# Mutating a minibinder against excinuclease ABC subunit C

The binder covers a surface of strands, flanking helices and loops on excinuclease ABC subunit C from Ignavibacteriota, where aromatic and aliphatic side chains lie among polar ones. The target sequence may represent just one domain of the protein.

Target: METFFTYIIFSPSKNRFYVGSTNDIQRRLNEHNSGQTKSTRPGKPWNLVFLKEFSSKSEAMKLEIKIKKRGIKRFLNDIQPG

Starting minibinder, 75 residues: MLYEEIRRLLERILRGEIDAEELAREAARRGVSLTEYLRIQARALQEVFPELSEEEFARAAEALNDAYQEIQRRQ

This is the structural model for those sequences.
């Protein structure tokens, strides 16, 4: 029973968003905030602002690609809960 | 209901009425796992994203992340 996530993180210092996918959101967030990911290192610290759970890696990656194509800010504006 | 409670706590954090320790204490009292807290945090932030200024959103996200770290410290 493996779980996969699509996530969006935000850097207040850079005013930037980043989207990715992972099977371990706690580890991945720690990796971003410890500077282990080159592309996000300058924007530390990063704060989690979107999380969606899937039972397959491919579905998590599909959503990641969709968010990248749409634009992260636009996507976040589109997904109002009500 | 849990989202409503987190949203209320978030508003109080933005007003300076409570801090990350208070939010972490409430999450611990409810028995919320770290992953469940991250789900709640992300949902609360996406719900307020269209309504907050960039500065307000940044403060909200930072406060909730500080609470996450405090919950993690307590475990």
């Amino acid at each position: 029973m493996e779980t996969f996530f699509t996530y969006i993180i935000f850097s207040p210092s850079k005013n930037r968003f980043y989207v990715g996918s992972t099977n371990d959101i706690q580890r991945r967030l720690n990796e971003h905030n410890s500077g282990q990911t080159k592309s996000t290192r300058p924007g530390k610290p990063w704060n989690l602002v979107f999380l969606k759970e899937f039972s397959s890696k491919s579905e998590a990656m599909k959503l990641e690609i969709k968010i990248k194509k749409r634009g992260i800010k636009r996507f976040l504006n589109d997904i109002q809960p009500g | 209901m849990l989202y409503e409670e987190i949203r209320r706590l978030l508003e109080r954090i933005l007003r300076g009425e409570i801090d990350a320790e208070e939010l972490a204490r409430e999450a611990a009292r409810r028995g919320v796992s770290l992953t469940e807290y991250l789900r709640i945090q992300a949902r609360a932030l996406q719900e307020v994203f269209p309504e907050l200024s960039e500065e307000e959103f940044a403060r909200a996200a930072e406060a909730l992340n500080d609470a996450y770290q405090e919950i993690q410290r307590r475990q």

The binder meets this surface with helices 3 and 4. Each candidate is made from the current lead, the best design so far, and compared with it. All structures and outcomes here are computed predictions, not measurements.

Candidate 1. P50A/E54M changes Pro50 in helix 3, which rests on target Gln80, and Glu54 in helix 4, which hydrogen-bonds to target Asn15 and pairs with Lys73. The predicted effect on binding is favorable, and this becomes the current lead. Ala50 keeps the Gln80 contact, while Met54 lies against target Phe10 and Phe17. Covering these rings may be worth more than exposed polar bonds, though Ala50 could also contribute.

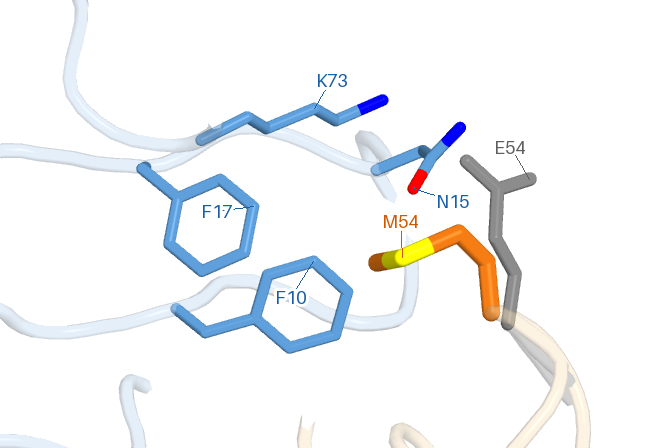
E54M near target Phe10, Asn15, Phe17 and Lys73, with the old side chain gray, the new one orange and target residues blue. Only one of the repeated predictions is pictured each time, with dashes for its possible hydrogen bonds; some don't hold up in repeat predictions, and the text doesn't count them.

Candidate 2. Q41E/E47L/A61L alters Gln41, which hydrogen-bonds to the backbone of target Leu48; Glu47, which grazes target Gln80; and Ala61, which sits against target Asn47. Honestly, the prediction looks like a large step backward. No reliable pose emerges. Glutamate cannot donate a hydrogen bond as glutamine does, and leucine may crowd position 61, but neither explanation is tested alone.

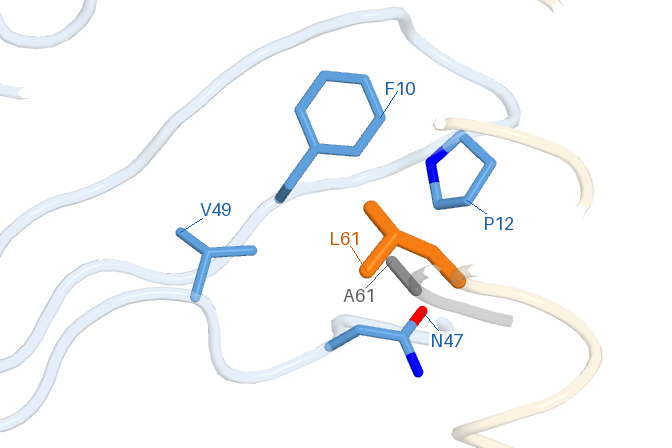
A61L with target Phe10, Pro12, Asn47 and Val49.

Candidate 3. L45E/E47R/A61T replaces Leu45, which lies on target Val49, along with Glu47 near target Gln80 and Ala61 against target Asn47. This leaves a much weaker predicted binder, with no dependable placement on the target. One plausible cost is forcing a charge against nonpolar Val49, although the other mutations may share the blame.

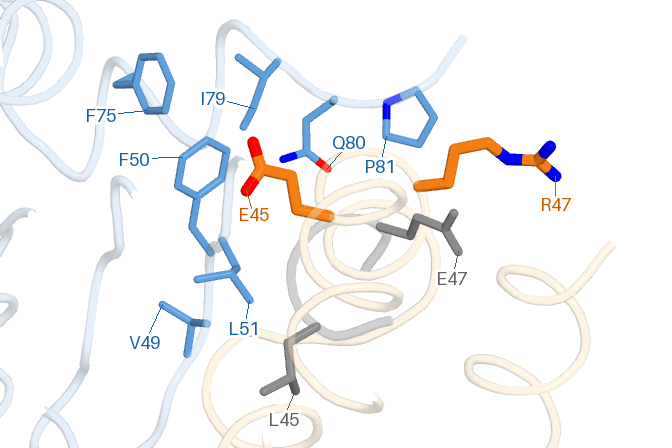
L45E and E47R laid onto the earlier design's pose, with target residues including Val49, Phe50 and Gln80.

Candidate 4. E62Q removes the charge from a helix 4 residue that contacts target Pro12. The variant is predicted to engage the target about as strongly as the current lead, which stays. Gln62 only brushes target Pro12, Pro45 and Asn47. Binder Asn65 gains a hydrogen bond to target Asn47 while binder Phe49 loses contact with target Lys73, so small changes may cancel.

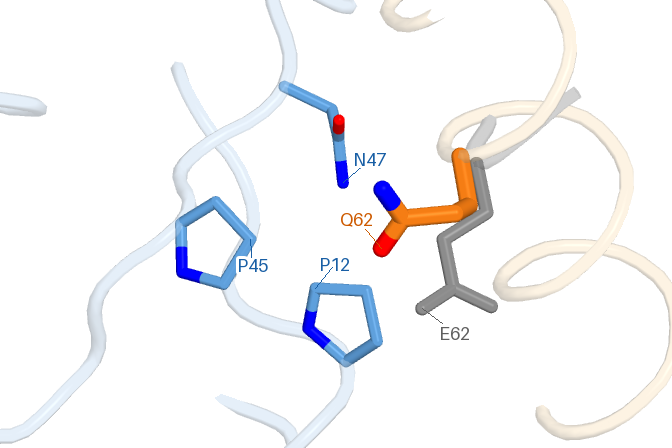
E62Q with target Pro12, Pro45 and Asn47.

Candidate 5. I13V shortens Ile13 in helix 1, which has no persistent contact with the target. Should this mutation be made, recognition is expected to continue essentially unaltered, and it is not kept. Val13 also stays off the interface, so the missing methyl group apparently matters little.

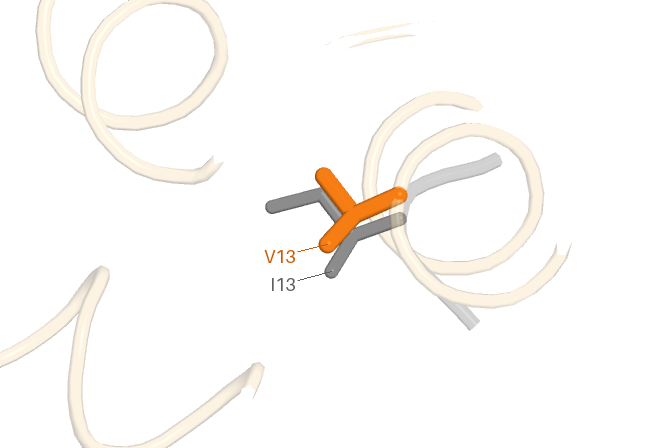
I13V, with no target residue close enough to draw.

Candidate 6. F49E replaces a helix 3 ring that nestles among target Phe17, Lys73, Leu76 and Asn77. The computed verdict on binding is strongly unfavorable. Glu49 touches target Gln80 instead, and the losses spread: binder Ala42 leaves target Leu48, binder Gln46 loses its backbone hydrogen bond with target Gln80, and binder Met54 leaves target Phe10. The ring probably anchors the surrounding interface through nonpolar packing that a carboxylate cannot supply, even with a lysine nearby.

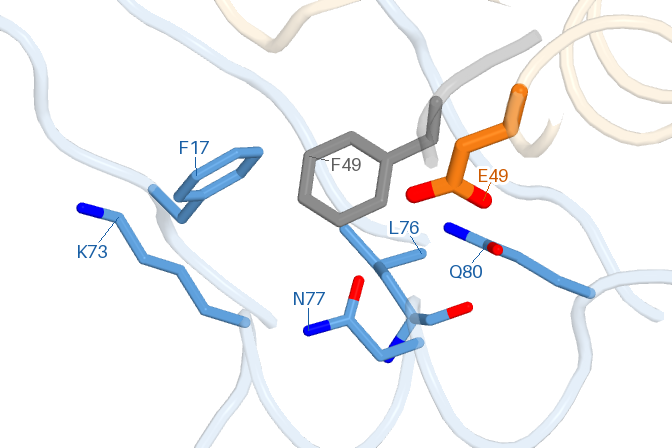
F49E with target Phe17, Lys73, Leu76, Asn77 and Gln80.

Candidate 7. L38W/A42W/M54A enlarges two helix 3 residues and trims one in helix 4. Leu38 touches target Ile25, Gln26, Leu29 and Leu48, Ala42 faces the target strand from Leu48 to Leu51, and Met54 covers target Phe10 and Phe17. In the model, this looks like a major setback, and no convincing complex forms. The tryptophans may be too bulky, and alanine too short to reach the rings.

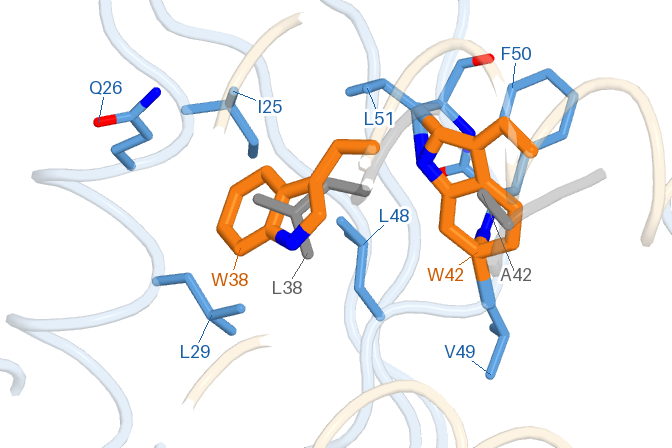
L38W and A42W with target Ile25, Gln26, Leu29 and Leu48 through Leu51.

Candidate 8. A42F changes only the alanine lying against target Leu48, Val49, Phe50 and Leu51. It leaves the design a far weaker binder by prediction, without a trustworthy pose. Helix 3 probably approaches the strand so closely here that a methyl group fits and a ring does not, however hydrophobic the surroundings.

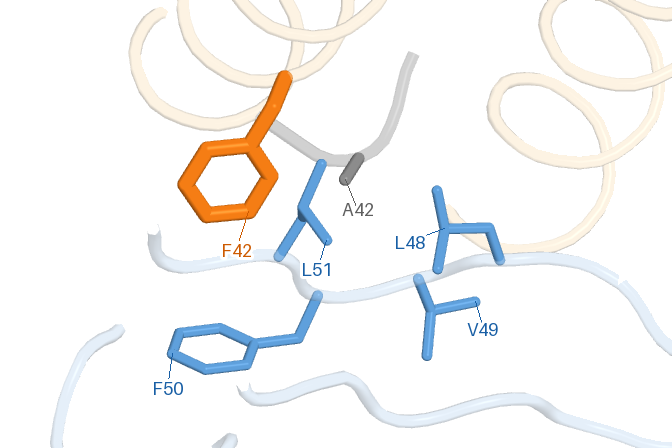
A42F with target Leu48, Val49, Phe50 and Leu51.

Candidate 9. L14E/M54E puts glutamate in place of Leu14, which lacks lasting target contact in helix 1, and Met54, which lies on target Phe10 and Phe17. The variant is modelled to engage the target far less strongly than the current lead. Glu54 regains its salt bridge to target Lys73 but abandons the rings, apparently a poor trade. Glu14 stays off the target, though it might disturb the binder's own fold.

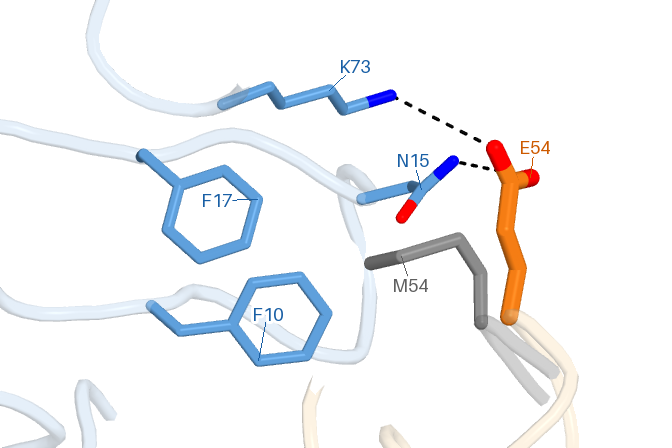
M54E with target Phe10, Asn15, Phe17 and Lys73.

Candidate 10. A61S/E62K/Q72K changes helix 4, where Ala61 touches target Asn47, Glu62 touches target Pro12, and Gln72 hydrogen-bonds to target Asn30. With these mutations, recognition is predicted to improve, and all three enter the current lead. Ser61 hydrogen-bonds with Asn47 through both side chain and backbone, while Lys62 and Lys72 only skim Asn47 and Asn30, respectively. The serine's bonds may explain the gain, but so might the more positive charge.

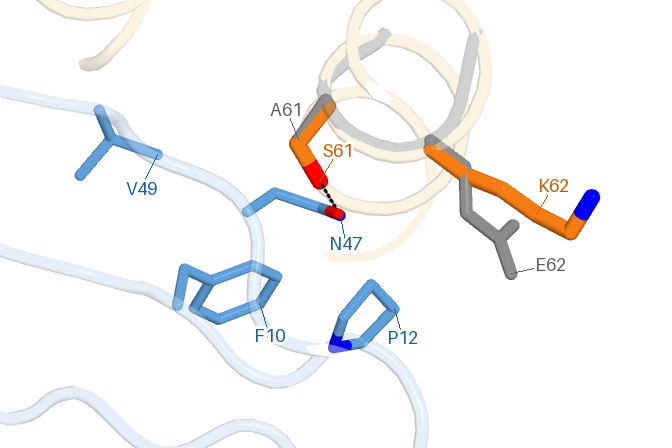
A61S and E62K with target Phe10, Pro12, Asn47 and Val49.

Candidate 11. V48A/S61A/N65Y trims Val48, which grazes target Gln80, and replaces Ser61 and Asn65, both hydrogen-bonded to target Asn47. The call on predicted binding is favorable, making this the current lead. Tyr65 hydrogen-bonds to target Asn33 and lies against it, Pro45 and Asn47. Ala61 keeps the backbone bond and touches target Phe10, Ala48 makes no lasting contact, and binder Ala42 loses target Phe50. Tyrosine's longer reach is a likely benefit, though it is not isolated here.

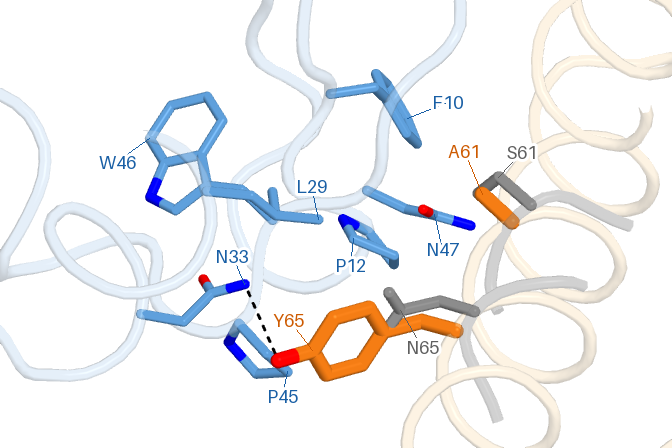
N65Y and S61A with target residues including Phe10, Asn33, Pro45 and Asn47.

Candidate 12. T35R/K62R/Y65N changes Thr35 in helix 3, hydrogen-bonded to target Gln26; Lys62, just reaching target Pro12; and Tyr65, spanning target Asn33, Pro45 and Asn47. The modelled mutant looks like a step backward. Arg35 touches Gln26 without the bond, Arg62 rests on Pro12, and Asn65 retains only Pro45. Binder Gln41 also loses its bond to the target Leu48 backbone, and binder Tyr68 leaves target Leu29. New packing by binder Leu45 and Ala61 seemingly cannot compensate.

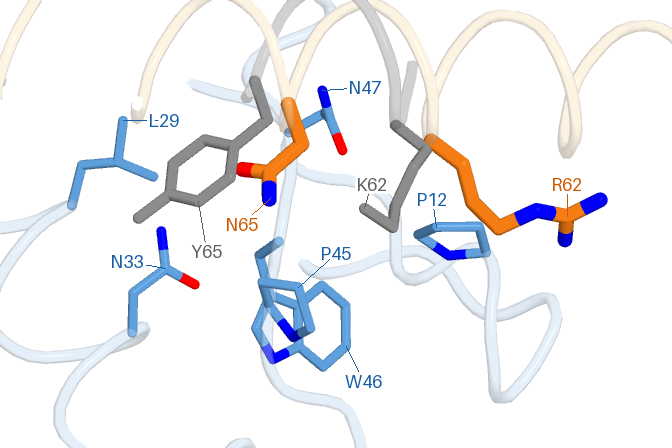
Y65N and K62R with target residues including Pro12, Asn33, Pro45 and Asn47.

Candidate 13. Y65N/K72Q restores two starting residues, replacing the tyrosine bonded to target Asn33 and the lysine that skims target Asn30. The result is a much weaker predicted binder. Asn65 makes only glancing contact with target Asn33, Pro45, Trp46 and Asn47, although binder Ala42 and Ala61 gain some packing. Since Gln72 skims Asn30 just as lysine does, losing the tyrosine is the likelier cause.

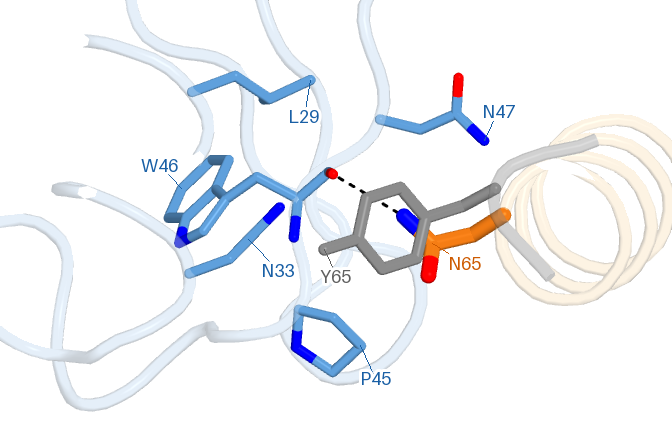
Y65N with target Leu29, Asn33, Pro45, Trp46 and Asn47.

Candidate 14. M54H exchanges the methionine on target Phe10 and Phe17 for histidine. This variant is expected to engage the target much less strongly than the current lead, and it cannot be placed with confidence. As a single mutation, it shows that position 54 matters in itself. A flexible, nonpolar chain probably fits these phenylalanines better than a rigid, polar ring.

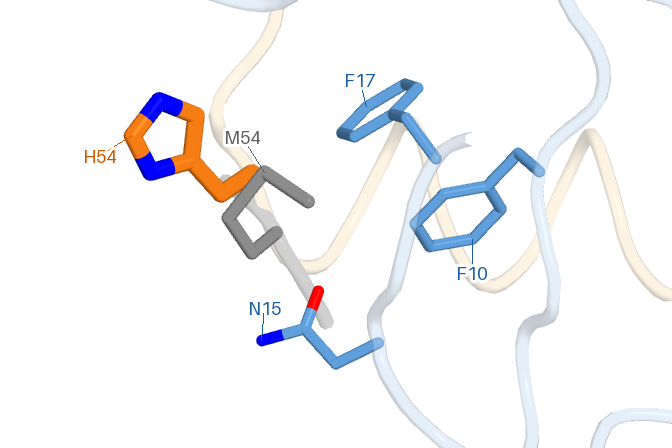
M54H laid onto the earlier design's pose, with target Phe10, Asn15 and Phe17.

Candidate 15. R12E/T35R/Y65N reverses the charge of Arg12, off the interface in helix 1, and replaces Thr35 and Tyr65, which hydrogen-bond to target Gln26 and Asn33, respectively. Should these mutations be made, recognition is predicted to deteriorate sharply. There is no reliable pose to inspect. T35R/Y65N also appears in candidate 12 and may carry part of the cost, while the role of Glu12 remains unclear.

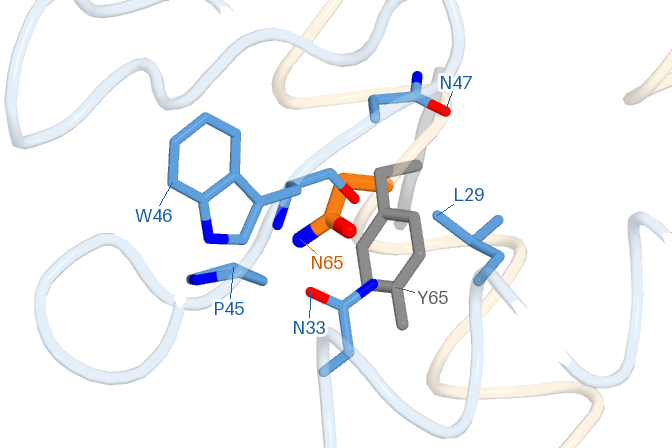
Y65N laid onto the earlier design's pose, with target Leu29, Asn33, Pro45, Trp46 and Asn47.

Candidate 16. I13L swaps Ile13, which has no regular partner on the target, for its isomer. The computed effect on binding is favorable, and this becomes the current lead. Leu13 has no such partner either, so contacts do not explain the gain. Leucine favors helices more than the beta-branched isoleucine and valine do, which might steady helix 1.

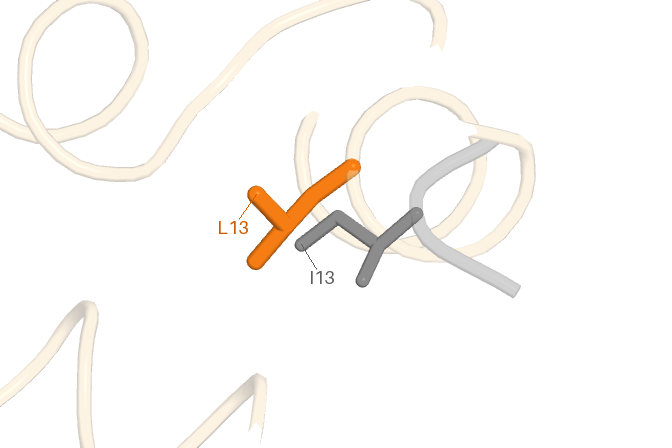
I13L, with no target residue near enough to be shown.

Candidate 17. A50P/Y65N/D66A changes Ala50 on target Gln80; Tyr65 on target Asn33, Pro45 and Asn47; and Asp66, which makes no lasting target contact. Honestly, this looks like a large predicted loss. Pro50 still meets Gln80 and Ala66 stays clear, but Asn65 merely brushes the target from Pro45 to Asn47. Binder Gln41 loses a hydrogen bond to target Asn47, despite added packing elsewhere. The missing tyrosine is again a suspect, though proline could also strain helix 3.

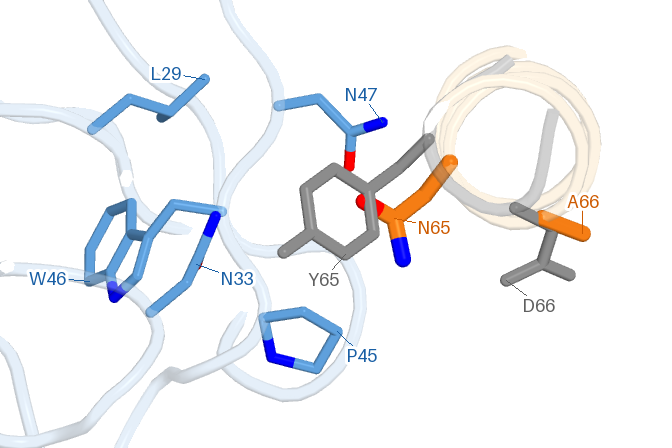
Y65N and D66A with target Leu29, Asn33, Pro45, Trp46 and Asn47.

Candidate 18. E47R/A50Q/F57L replaces Glu47 and Ala50, both beside target Gln80, and Phe57 in helix 4, which sits on target Phe10, Phe17 and Val49. It leaves a far weaker binder in the prediction. The pose shifts, and none of the new side chains holds a target contact. Binder Gln41 and Gln46 lose hydrogen bonds, and binder Ala61 leaves target Phe10. Leucine may be too small to replace the ring, but the three mutations cannot be separated.

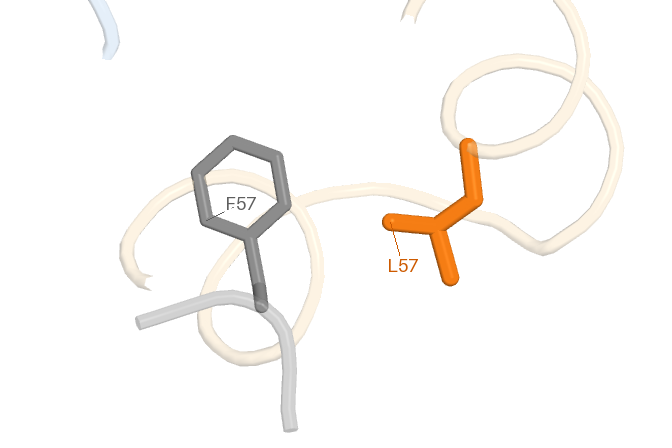
F57L with the old binder laid onto the new pose and no target residue close enough to draw.

The best design overall is candidate 16, which carries I13L/V48A/P50A/E54M/E62K/N65Y/Q72K relative to the start. It is predicted to bind far better than the starting design, and its interface is modelled with confidence.

Final sequence: MLYEEIRRLLERLLRGEIDAEELAREAARRGVSLTEYLRIQARALQEAFAELSMEEFARAAKALYDAYQEIKRRQ

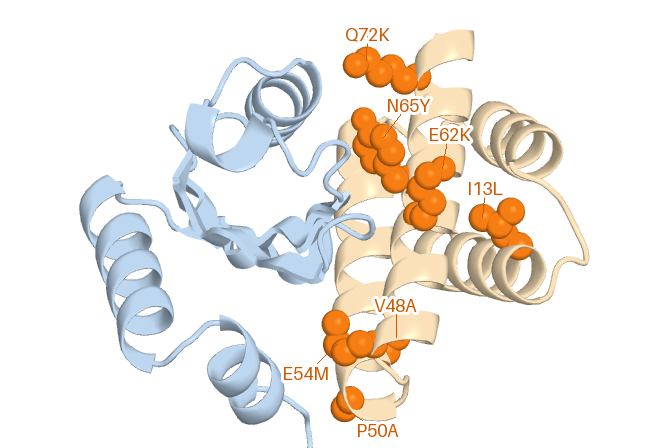
The whole final complex, with the target pale blue, the binder pale orange and side chains that differ from the start as orange spheres.

For this target, the predictions favor a hydrophobic cover over Phe10, Phe17, Val49 and Leu76, supplied by binder Leu45, Phe49, Met54 and Phe57. Single mutations support Phe49 and Met54, while the evidence for Leu45 and Phe57 comes from combinations. Where the helices approach the target strand, small residues are preferred: alanine at binder position 42 and, less certainly, alanine or serine at 61.

Around that center, the predictions favor binder Tyr65, which offers both a ring for packing and a hydrogen bond to target Asn33. Every candidate that removes it fares worse, though always alongside other mutations. The best design also keeps polar links from binder Thr35 to target Gln26, binder Arg39 to target Glu53, and binder Gln41 to target Asn47 and Leu48. Away from the interface, leucine is preferred at binder position 13. The changes to avoid are added bulk at position 42, charged or polar side chains on the hydrophobic patch, and giving up aromatic packing for a salt bridge.